This problem concerns a nanobody, a single-domain antibody of 114 residues, set against the Cyclophilin TM1367-like domain-containing protein from the TACK group. The sequence used may be one domain of that protein. No laboratory measurements were used: structures and binding effects alike are computational predictions.

Target sequence: MPYRVELEFSGGVRAVCVLGDVDELEKLVEKSPFKSEANRWGEEIYFELPVKLGLKGERTLMEVGEVAYWPEGNSLCLFFGPTPMSKGDKPVAYSDVKPLGRVVEGLEKLGKVKDGEEITIRVMKT

Starting binder sequence: QVQLQESGGGLVQAGGSLRLSCAASGSISSSAAMGWYRQAPGKQREFVAISKRKDTFYAGSVKGRFTISRDNAKNTVYLQMNSLEPEDTAVYYCNVQQSSKQYWGQGTQVTVSA

A model of the two together, with the target as the first chain:
């Protein structure tokens, strides 16, 4: 069953992600709701998770709107444009990430999120 | 207003080392991103390394050879560059990102001879 992630950024931006049926995501449901801090890295936002998922990274080349788990930083990553690793228009992760799903609401507003904003995260099984 | 001053550039033979420093004046948060970009003649400026909170990031071409470090008490970021190659020749720019603003230094030249 897929998972829904709702993000409320302290600056007023709201986003919604839909993630695939990955068993390890239940660990986030058990911790929901939780808070974290937004990190900007070009046109990517990442934030640390309260628990390790144990998933391995698979690739670095991403599409705009993808959501992935970054094992090296134990973070959820939202890609909405080029990162410092990008050579073109597509996002490139710093190191291998596990693709999990996509941003389905609020993608066009993520560029307004400032580094250091508090995030309230709600994760639920759908 | 943040002002940045790079130092430590110069001429070095391939295989050599240099240490770059960038001192920031003004108010800098300990959570601000501080780092380095570089630009070779006729090329676009490219990411080299960034220190951000507890994380460090490196471009693939320098990973394992360059080390970024930071002294928050002095508002200074360092780039230790080892195993230098001619392809590392560029002007190196200090960058600070704070509160959605970017600040750039004037650059320091690094030249690596064969």
């Amino acid at each position: 069953m897929p998972y829904r992630v709702e993000l409320e950024f302290s600056g007023g931006v709201r986003a919604v992600c839909v993630l695939g049926d990955v068993d390890e995501l239940e660990k986030l449901v058990e911790k929901s709701p939780f808070k974290s801090e937004a990190n900007r890295w070009g046109e990517e936002i990442y934030f640390e998770l309260p628990v390790k998922l144990g998933l391995k990274g698979e690739r670095t080349l991403m599409e705009v709107g993808e959501v992935a788990y970054w094992p090296e930083g134990n973070s959820l990553c939202l890609f909405f444009g080029p990162t410092p690793m990008s050579k073109g228009d597509k996002p490139v992760a710093y190191s291998d990430v596990k693709p999990l799903g996509r941003v389905v609401e609020g993608l066009e507003k993520l560029g307004k999120v400032k580094d250091g904003e508090e995030i309230t995260i709600r994760v639920m099984k759908t | 207003q943040v002002q940045l001053q790079e130092s430590g550039g110069g001429l070095v033979q391939a295989g050599g080392s240099l240490r770059l420093s960038c001192a920031a004046s003004g108010s800098i948060s300990s959570s601000a991103a501080m780092g380095w970009y570089r630009q070779a003649p006729g090329k676009q400026r490219e990411f080299v390394a960034i220190s951000k909170r507890k994380d460090t990031f490196y471009a693939g071409s320098v990973k394992g050879r360059f080390t970024i470090s930071r002294d928050n008490a002095k508002n200074t970021v360092y780039l230790q560059m080892n195993s230098l190659e001619p392809e590392d020749t560029a002007v190196y720019y200090c960058n600070v990102q704070q509160s959605s603003k970017q600040y750039w230094g004037q650059g320091t030249q690094v030249t690596v001879s064969a």

Numbering runs sequentially along each chain, not by an antibody scheme. The binder's three variable loops are CDR1, CDR2 and CDR3; the rest is framework. How does the starting design sit on the target? The model gives no placement that can be trusted, so its contacts cannot be read. It serves as the first "current lead", the design each variant is built on and compared with. A variant that ranks better takes its place.

## Variant 1: T56M

Thr56 is a small polar residue in the binder's CDR2. What happens when a longer, greasy Met replaces it?

Prediction: the variant ranks about the same, so the current lead stays. Thr56 has no readable contact beforehand; Met56 only grazes the target's Tyr94. A touch that light plausibly adds little.

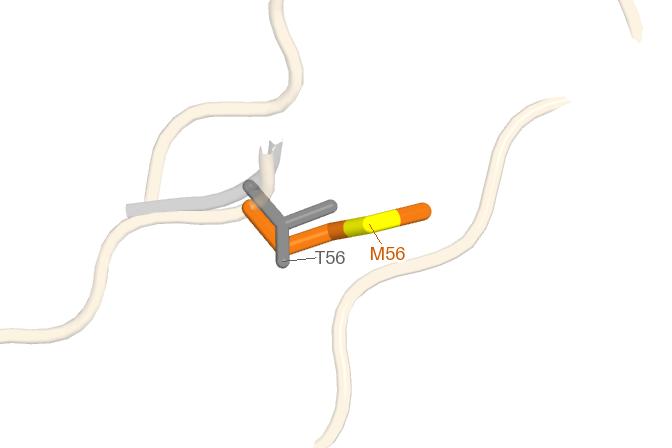
T56M, with the old side chain in gray and the new one in orange; no target residue (blue) is close enough to be drawn. Here and below, any dashes link polar atoms that lie close in one sampled model; the discussion ignores those that don't recur across predictions.

## Variant 2: S99G

Ser99 lies in CDR3. Does removing its side chain altogether, with Gly, matter?

Prediction: the modelled interaction is essentially unchanged, and the current lead stays. Neither residue has a dependable placement against the target, so the contacts offer no explanation.

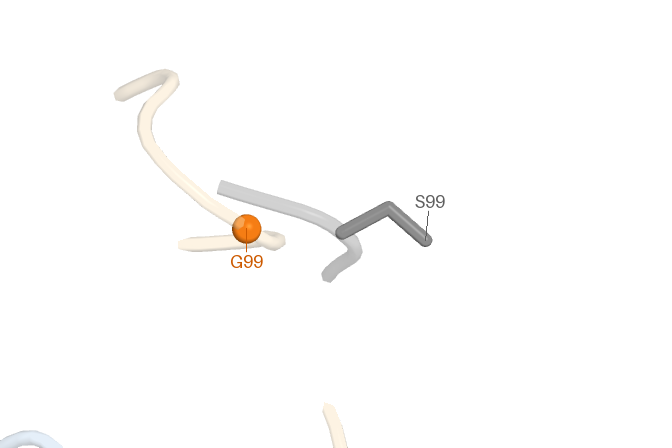
S99G, with no target residue close enough to be drawn.

## Variant 3: S31T/K54Y/T56V/F57G

One swap falls in CDR1 (S31T) and three in CDR2. Together they add a methyl group, trade a positive charge for an aromatic ring, make Thr56 nonpolar and strip the ring from Phe57. What is the net effect?

Prediction: this variant is expected to be a weaker binder, and none of its swaps is kept. No reliable contacts exist before or after, and four simultaneous changes cannot be told apart.

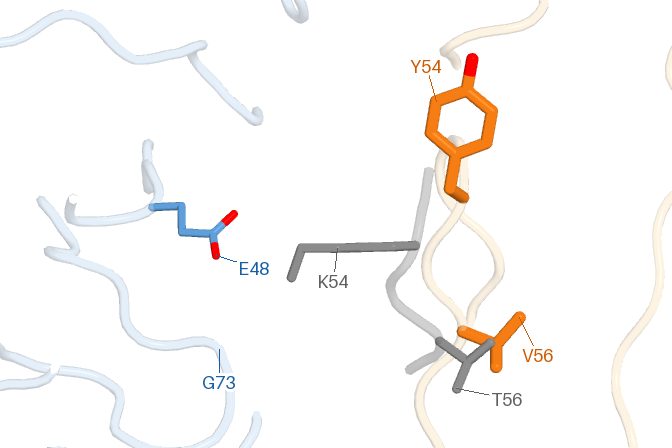
K54Y and T56V, with the target's Glu48 and Gly73.

## Variant 4: D55L

Asp55, in CDR2, carries a negative charge. Would a greasy Leu serve better?

Prediction: it ranks about the same, leaving the current lead in place. Leu55 gains no contact that can be trusted, so losing the charge and adding bulk have no visible consequence.

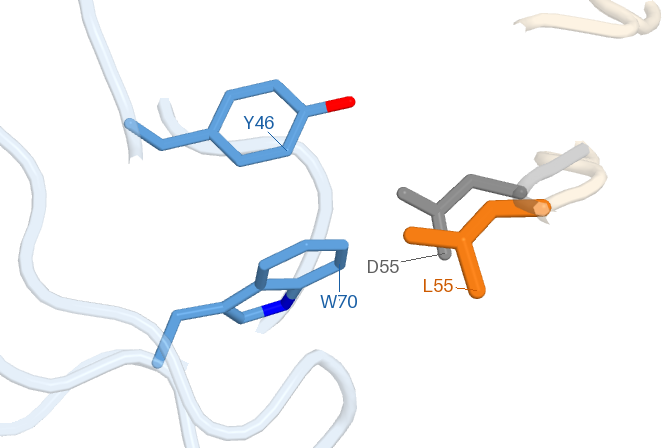
D55L, with the target's Tyr46 and Trp70.

## Variant 5: K52L/D55F/Y58K/S100W

Three CDR2 swaps remove a positive charge, replace a negative one with an aromatic ring and turn Tyr58 into Lys; in CDR3, Ser100 becomes a bulky Trp. Do the added rings help?

Prediction: the variant is predicted to bind worse, and the current lead stands. No residue involved has a dependable pose on either side of the change, so the blame cannot be assigned.

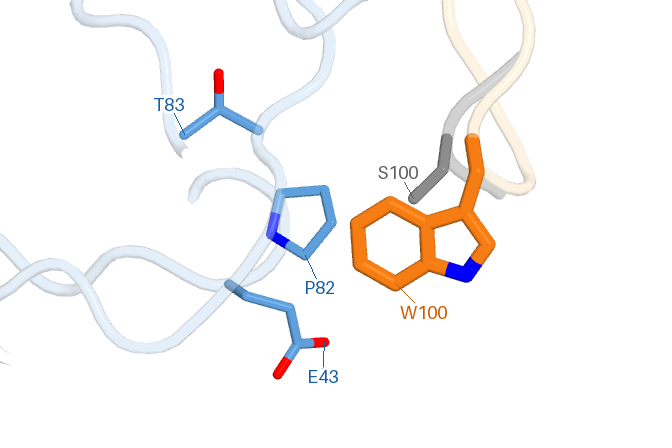
S100W, with the old binder laid onto the new pose and the target's Glu43, Pro82 and Thr83.

## Variant 6: S31T

Here the CDR1 swap S31T is made alone. Does one extra methyl group register?

Prediction: no real change is expected, and Ser31 remains. The two side chains are alike in polarity and close in size, which may be why, though no contact confirms it.

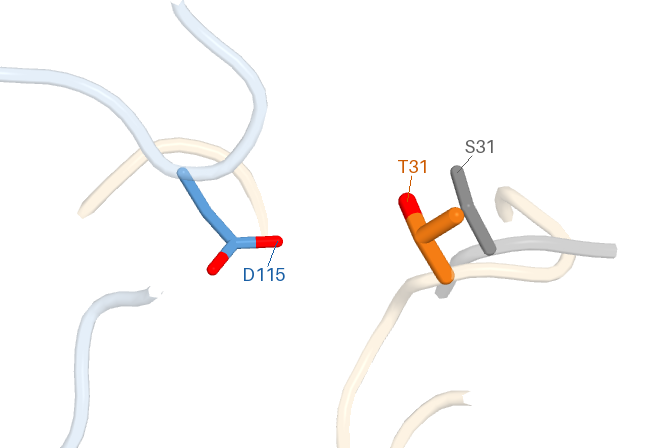
S31T, with the target's Asp115.

## Variant 7: D55Q/Y58R/A59G/S100N

This set neutralizes Asp55, makes Tyr58 positive, trims Ala59 to Gly (all CDR2) and gives Ser100 in CDR3 a longer polar side chain. Which way does the balance tip?

Prediction: neither way; the variant ranks about the same and the lead is retained. With no trustworthy contacts, helpful and harmful swaps could be cancelling, or none may matter.

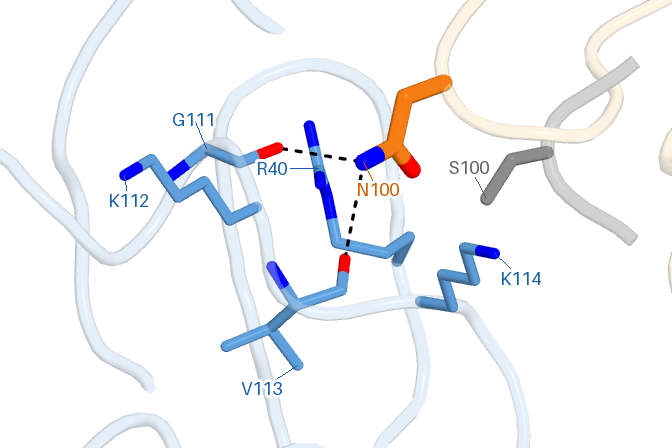
S100N, with the target's Arg40, Gly111, Lys112, Val113 and Lys114.

## Variant 8: K52I

Lys52 sits in CDR2. What if its charged chain becomes a branched, greasy Ile?

Prediction: the modelled interaction gets weaker, so Lys52 stays. The contacts are unreadable in both designs; a nonpolar side chain may simply suit this spot poorly.

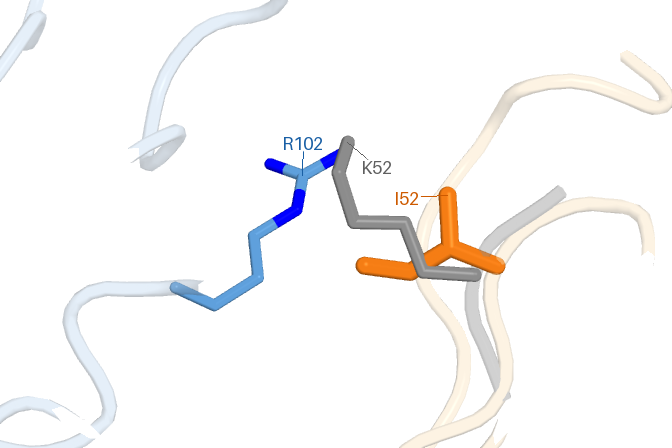
K52I, with the old binder laid onto the new pose and the target's Arg102.

## Variant 9: R53I

The neighboring Arg53 is also positive. Can it give way to Ile?

Prediction: the variant ranks worse, and Arg53 is kept. No contact can be read yet, but Ile cannot supply a positive charge, a plausible loss if acidic target residues lie nearby.

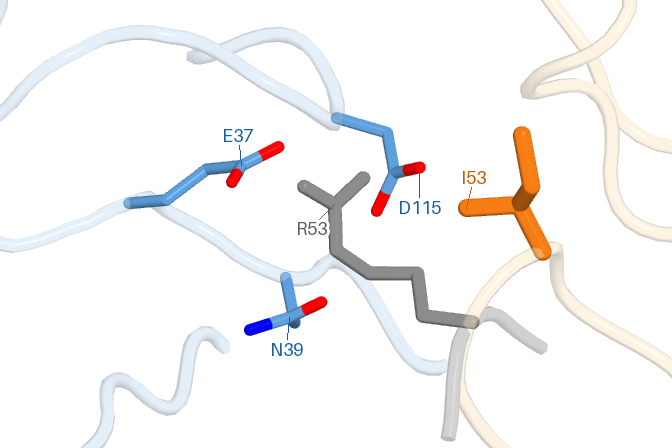
R53I, with the target's Glu37, Asn39 and Asp115.

## Variant 10: A32K

Ala32 is a small CDR1 residue. Is a long, positive Lys welcome there?

Prediction: it is expected to be a weaker binder, and Ala32 remains. Neither side chain has a dependable placement, so the contacts do not say why.

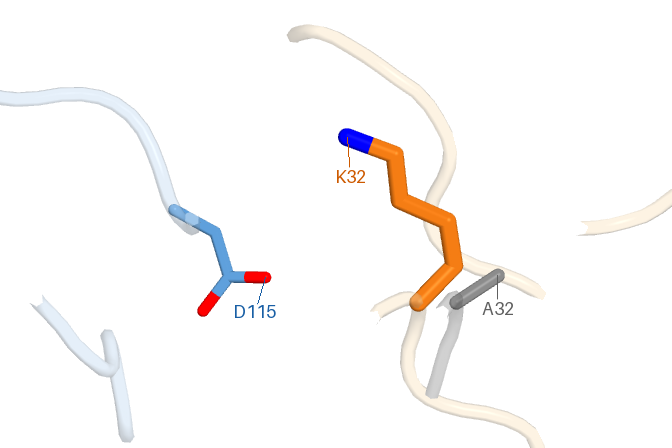
A32K, with the target's Asp115.

## Variant 11: D55Y

Position 55 in CDR2 is tested again, now with Tyr, which combines an aromatic ring with a polar hydroxyl. Does that pairing do more than a charge?

Prediction: yes, the variant is predicted to bind better and becomes the current lead. Asp55 had no readable contact. Tyr55 lies against the target's Tyr46 and Trp70 and hydrogen-bonds to Glu48 and to the backbone of Gly73. The likely advantage is a ring that suits aromatic neighbors plus a group that can hydrogen-bond.

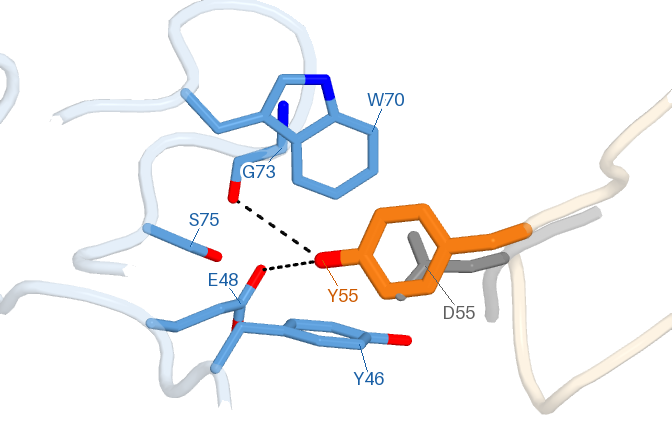
D55Y, with the target's Tyr46, Glu48, Trp70, Gly73 and Ser75.

## Variant 12: S30N

Ser30, in CDR1, is exchanged for the larger polar Asn. Does the extra reach find a partner?

Prediction: the variant ranks about the same, and the current lead keeps Ser30. Neither residue holds a lasting contact with the target, which fits the flat result.

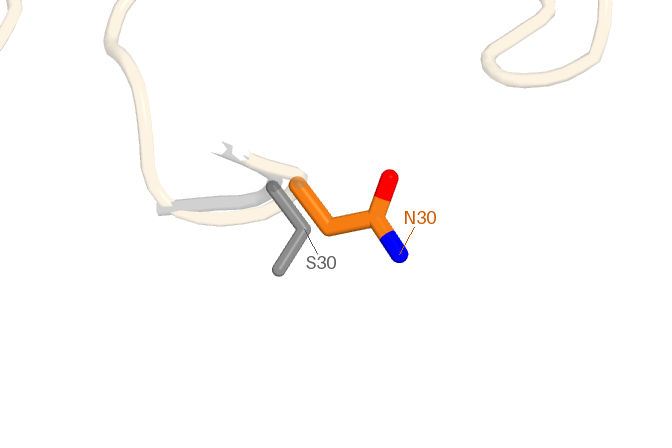
S30N, with no target residue close enough to be drawn.

## Variant 13: I50P/F57N/A59V/S100R

In CDR2, Ile50 becomes Pro, Phe57 loses its ring to Asn and Ala59 grows to Val; in CDR3, Ser100 becomes a positive Arg. Can the current lead absorb all four?

Prediction: no, it ranks far worse, and all four swaps are dropped. In the lead, Phe57 rests against the target's Trp41, Trp70 and Tyr94. Ile50 lightly meets Trp41 and Pro84, Ala59 meets Met85, and Ser100 meets Arg40, Val113 and Lys114. The variant has no reliable pose. Losing the aromatic ring may contribute, but the swaps are not separated.

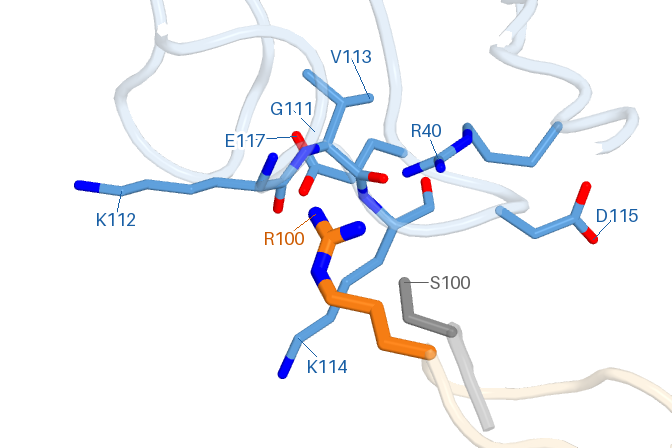
S100R, with the variant laid onto the earlier design's pose and the target's Arg40, Gly111, Lys112, Val113, Lys114, Asp115 and Glu117.

## Variant 14: R53F

Arg53 in CDR2 is challenged by Phe, large but uncharged. Is size enough?

Prediction: the modelled interaction gets weaker, so Arg53 stays. It lies against the target's Glu37, forms a salt bridge with it and hydrogen-bonds to Asn39. Phe53 has no dependable contact, and it cannot replace the charge that pairs with Glu37, the probable cost.

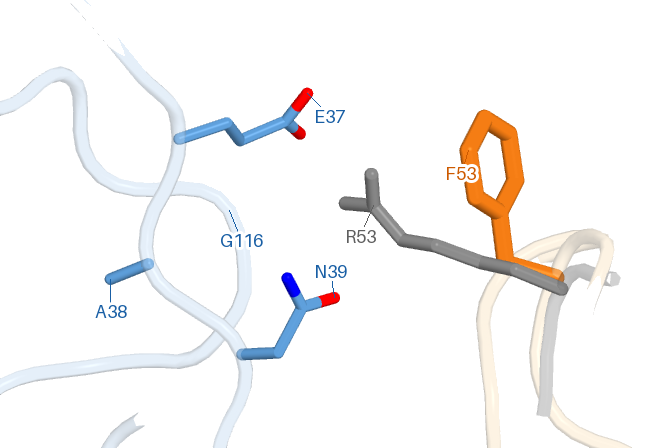
R53F, with the target's Glu37, Ala38, Asn39 and Gly116.

## Variant 15: K54R/T56D/F57M/S100G

Three CDR2 swaps keep the charge at 54, add a negative one at 56 and replace Phe57's ring with flexible Met; in CDR3, Ser100 shrinks to Gly. Are these milder replacements tolerated?

Prediction: the variant is predicted to bind worse, and the lead is unchanged. Beforehand, Lys54 forms a salt bridge with the target's Glu48, Phe57 rests against Trp41, Trp70 and Tyr94, Thr56 brushes Tyr94, and Ser100 touches Arg40, Val113 and Lys114 lightly. None of this can be read reliably afterward, and no single swap can be blamed.

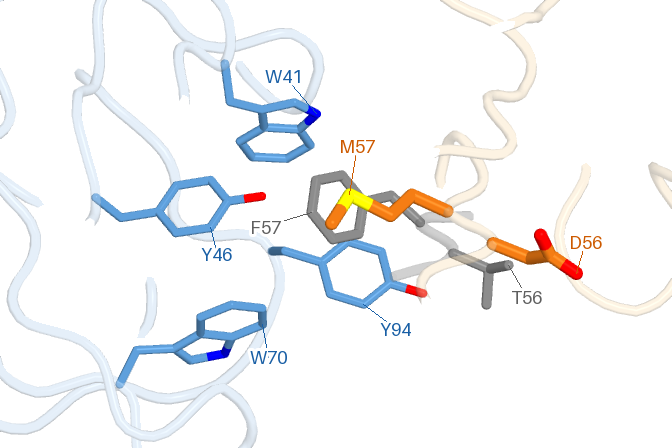
F57M and T56D, with the target's Trp41, Tyr46, Trp70 and Tyr94.

## Variant 16: I50N/Q97D/S99D/S100N

Ile50 in CDR2 turns polar, while CDR3 gains two negative charges, at 97 and 99, and an Asn at 100. Does a more polar, more acidic surface suit the target?

Prediction: the variant ranks better, and all four swaps enter the current lead. Asn100 replaces light touches with hydrogen bonds to the target's Arg40 and to the backbone of Gly111. Asp99 just reaches Lys114, Asp97 loses a faint contact with Gly42, and Asn50 keeps only a slight one with Trp41. Elsewhere, Lys52 gains a hydrogen bond to Arg40's backbone but leaves Asn39, and Arg53 loses its salt bridge with Glu37. Asn100's new hydrogen bonds may help, though the swaps are not isolated.

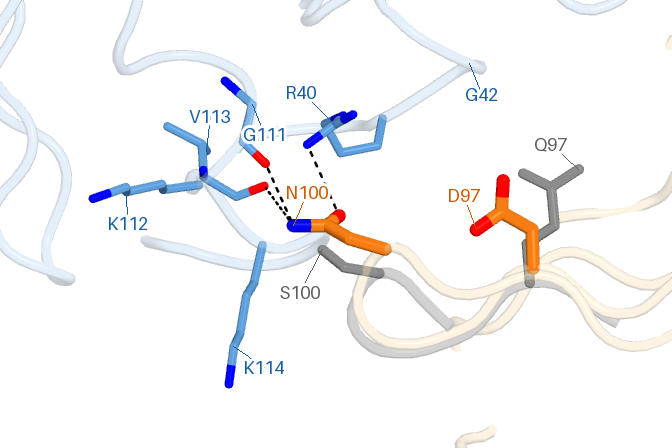
S100N and Q97D, with the target's Arg40, Gly42, Gly111, Lys112, Val113 and Lys114.

## Variant 17: F57I

Phe57 in CDR2 is now changed alone, to Ile. Both are greasy; does the ring itself matter?

Prediction: it appears to, since the variant is expected to be a far weaker binder, and Phe57 stays. The ring rests against the target's Trp41, Trp70 and Tyr94, whereas Ile57 has no trustworthy pose. An aromatic side chain probably suits these aromatic neighbors better.

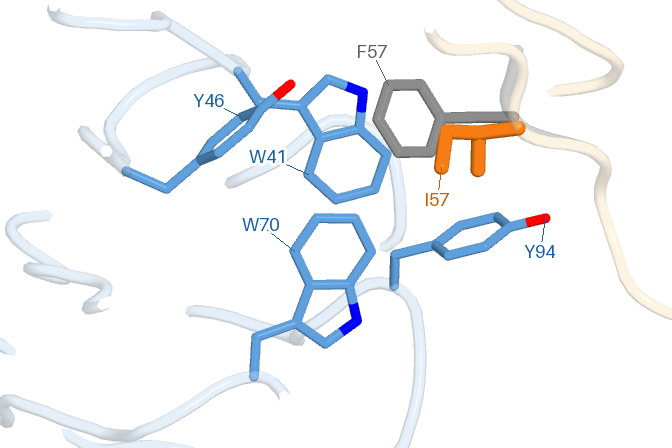
F57I, with the variant laid onto the earlier design's pose and the target's Trp41, Tyr46, Trp70 and Tyr94.

## Variant 18: K52T

Lys52 in CDR2 is replaced by Thr, shorter and uncharged but still polar. Is the long positive chain needed?

Prediction: apparently not; the variant ranks far better and becomes the current lead. Lys52 had a hydrogen bond to Arg40's backbone and a salt bridge with Asp115 on the target, while Thr52 merely brushes Trp41. Tyr55 also loses its hydrogen bond to Glu48, but Arg53 regains its salt bridge with Glu37. Perhaps removing one positive charge leaves the acidic residues freer to pair with Arg53; the local contacts alone do not explain so large a gain.

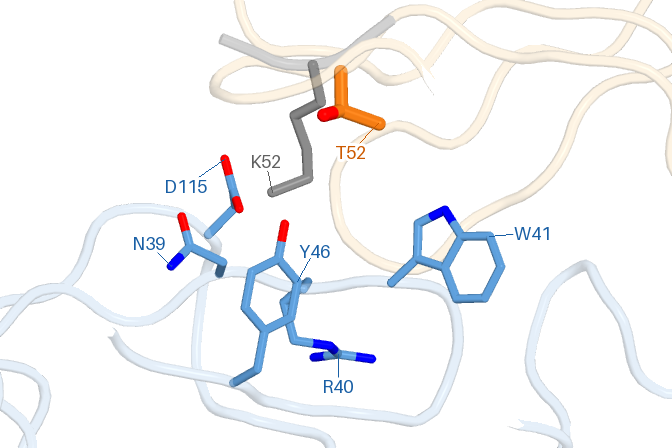
K52T, with the target's Asn39, Arg40, Trp41, Tyr46 and Asp115.

## The resulting design

The best design overall is the one from Variant 18, carrying I50N/K52T/D55Y/Q97D/S99D/S100N. It is predicted to bind far better than the start, with a confidently modelled interface.

Final binder sequence: QVQLQESGGGLVQAGGSLRLSCAASGSISSSAAMGWYRQAPGKQREFVANSTRKYTFYAGSVKGRFTISRDNAKNTVYLQMNSLEPEDTAVYYCNVDQDNKQYWGQGTQVTVSA

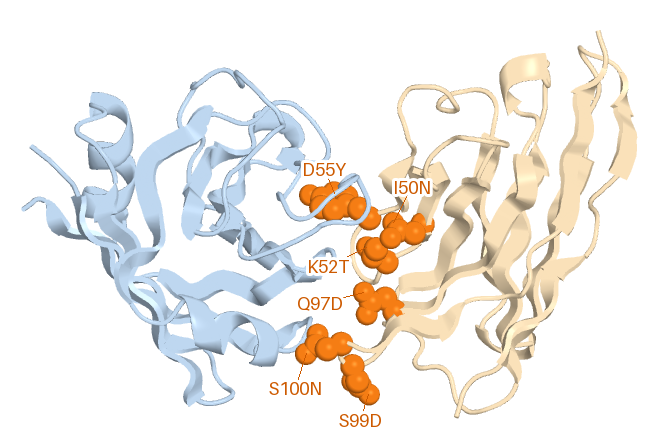
The whole final complex, with the target in pale blue, the binder in pale orange and the side chains that differ from the start as orange spheres.

## What this target wants from a binder

The predictions favor a CDR2-centered interface. Position 57 wants an aromatic ring against Trp41, Trp70 and Tyr94: Ile alone is far worse, and every combination that removes Phe57 also ranks worse. Position 55 favors Tyr, which lies against Tyr46 and Trp70; Leu brings no gain, and Phe was tried only within a losing group.

Position 53 wants Arg, which pairs with Glu37 and Asp115 and hydrogen-bonds to Asn39 and Ala38's backbone in the final model. Ile and Phe both rank worse there. Lys54 forms a salt bridge with Glu48, but its replacements were never tested alone. At position 52, small and polar Thr is favored, while Ile ranks worse than Lys in the starting design.

In CDR3, Asn100 hydrogen-bonds to Arg40 and Gly111's backbone. Its value remains uncertain, because it came with other swaps and an earlier group containing it showed no gain.

Unchanged framework residues contribute too: Tyr37 and Phe47 lie against the patch around Pro84, Glu46 forms a salt bridge with Lys87, and Gln44 hydrogen-bonds to that residue's backbone. Tyr58 contributes a hydrogen bond to Tyr94 through its own backbone.

The predictions therefore favor keeping the ring at 57 and the positive charge at 53, and avoiding greasy replacements at 52 and 53 and Lys at 32.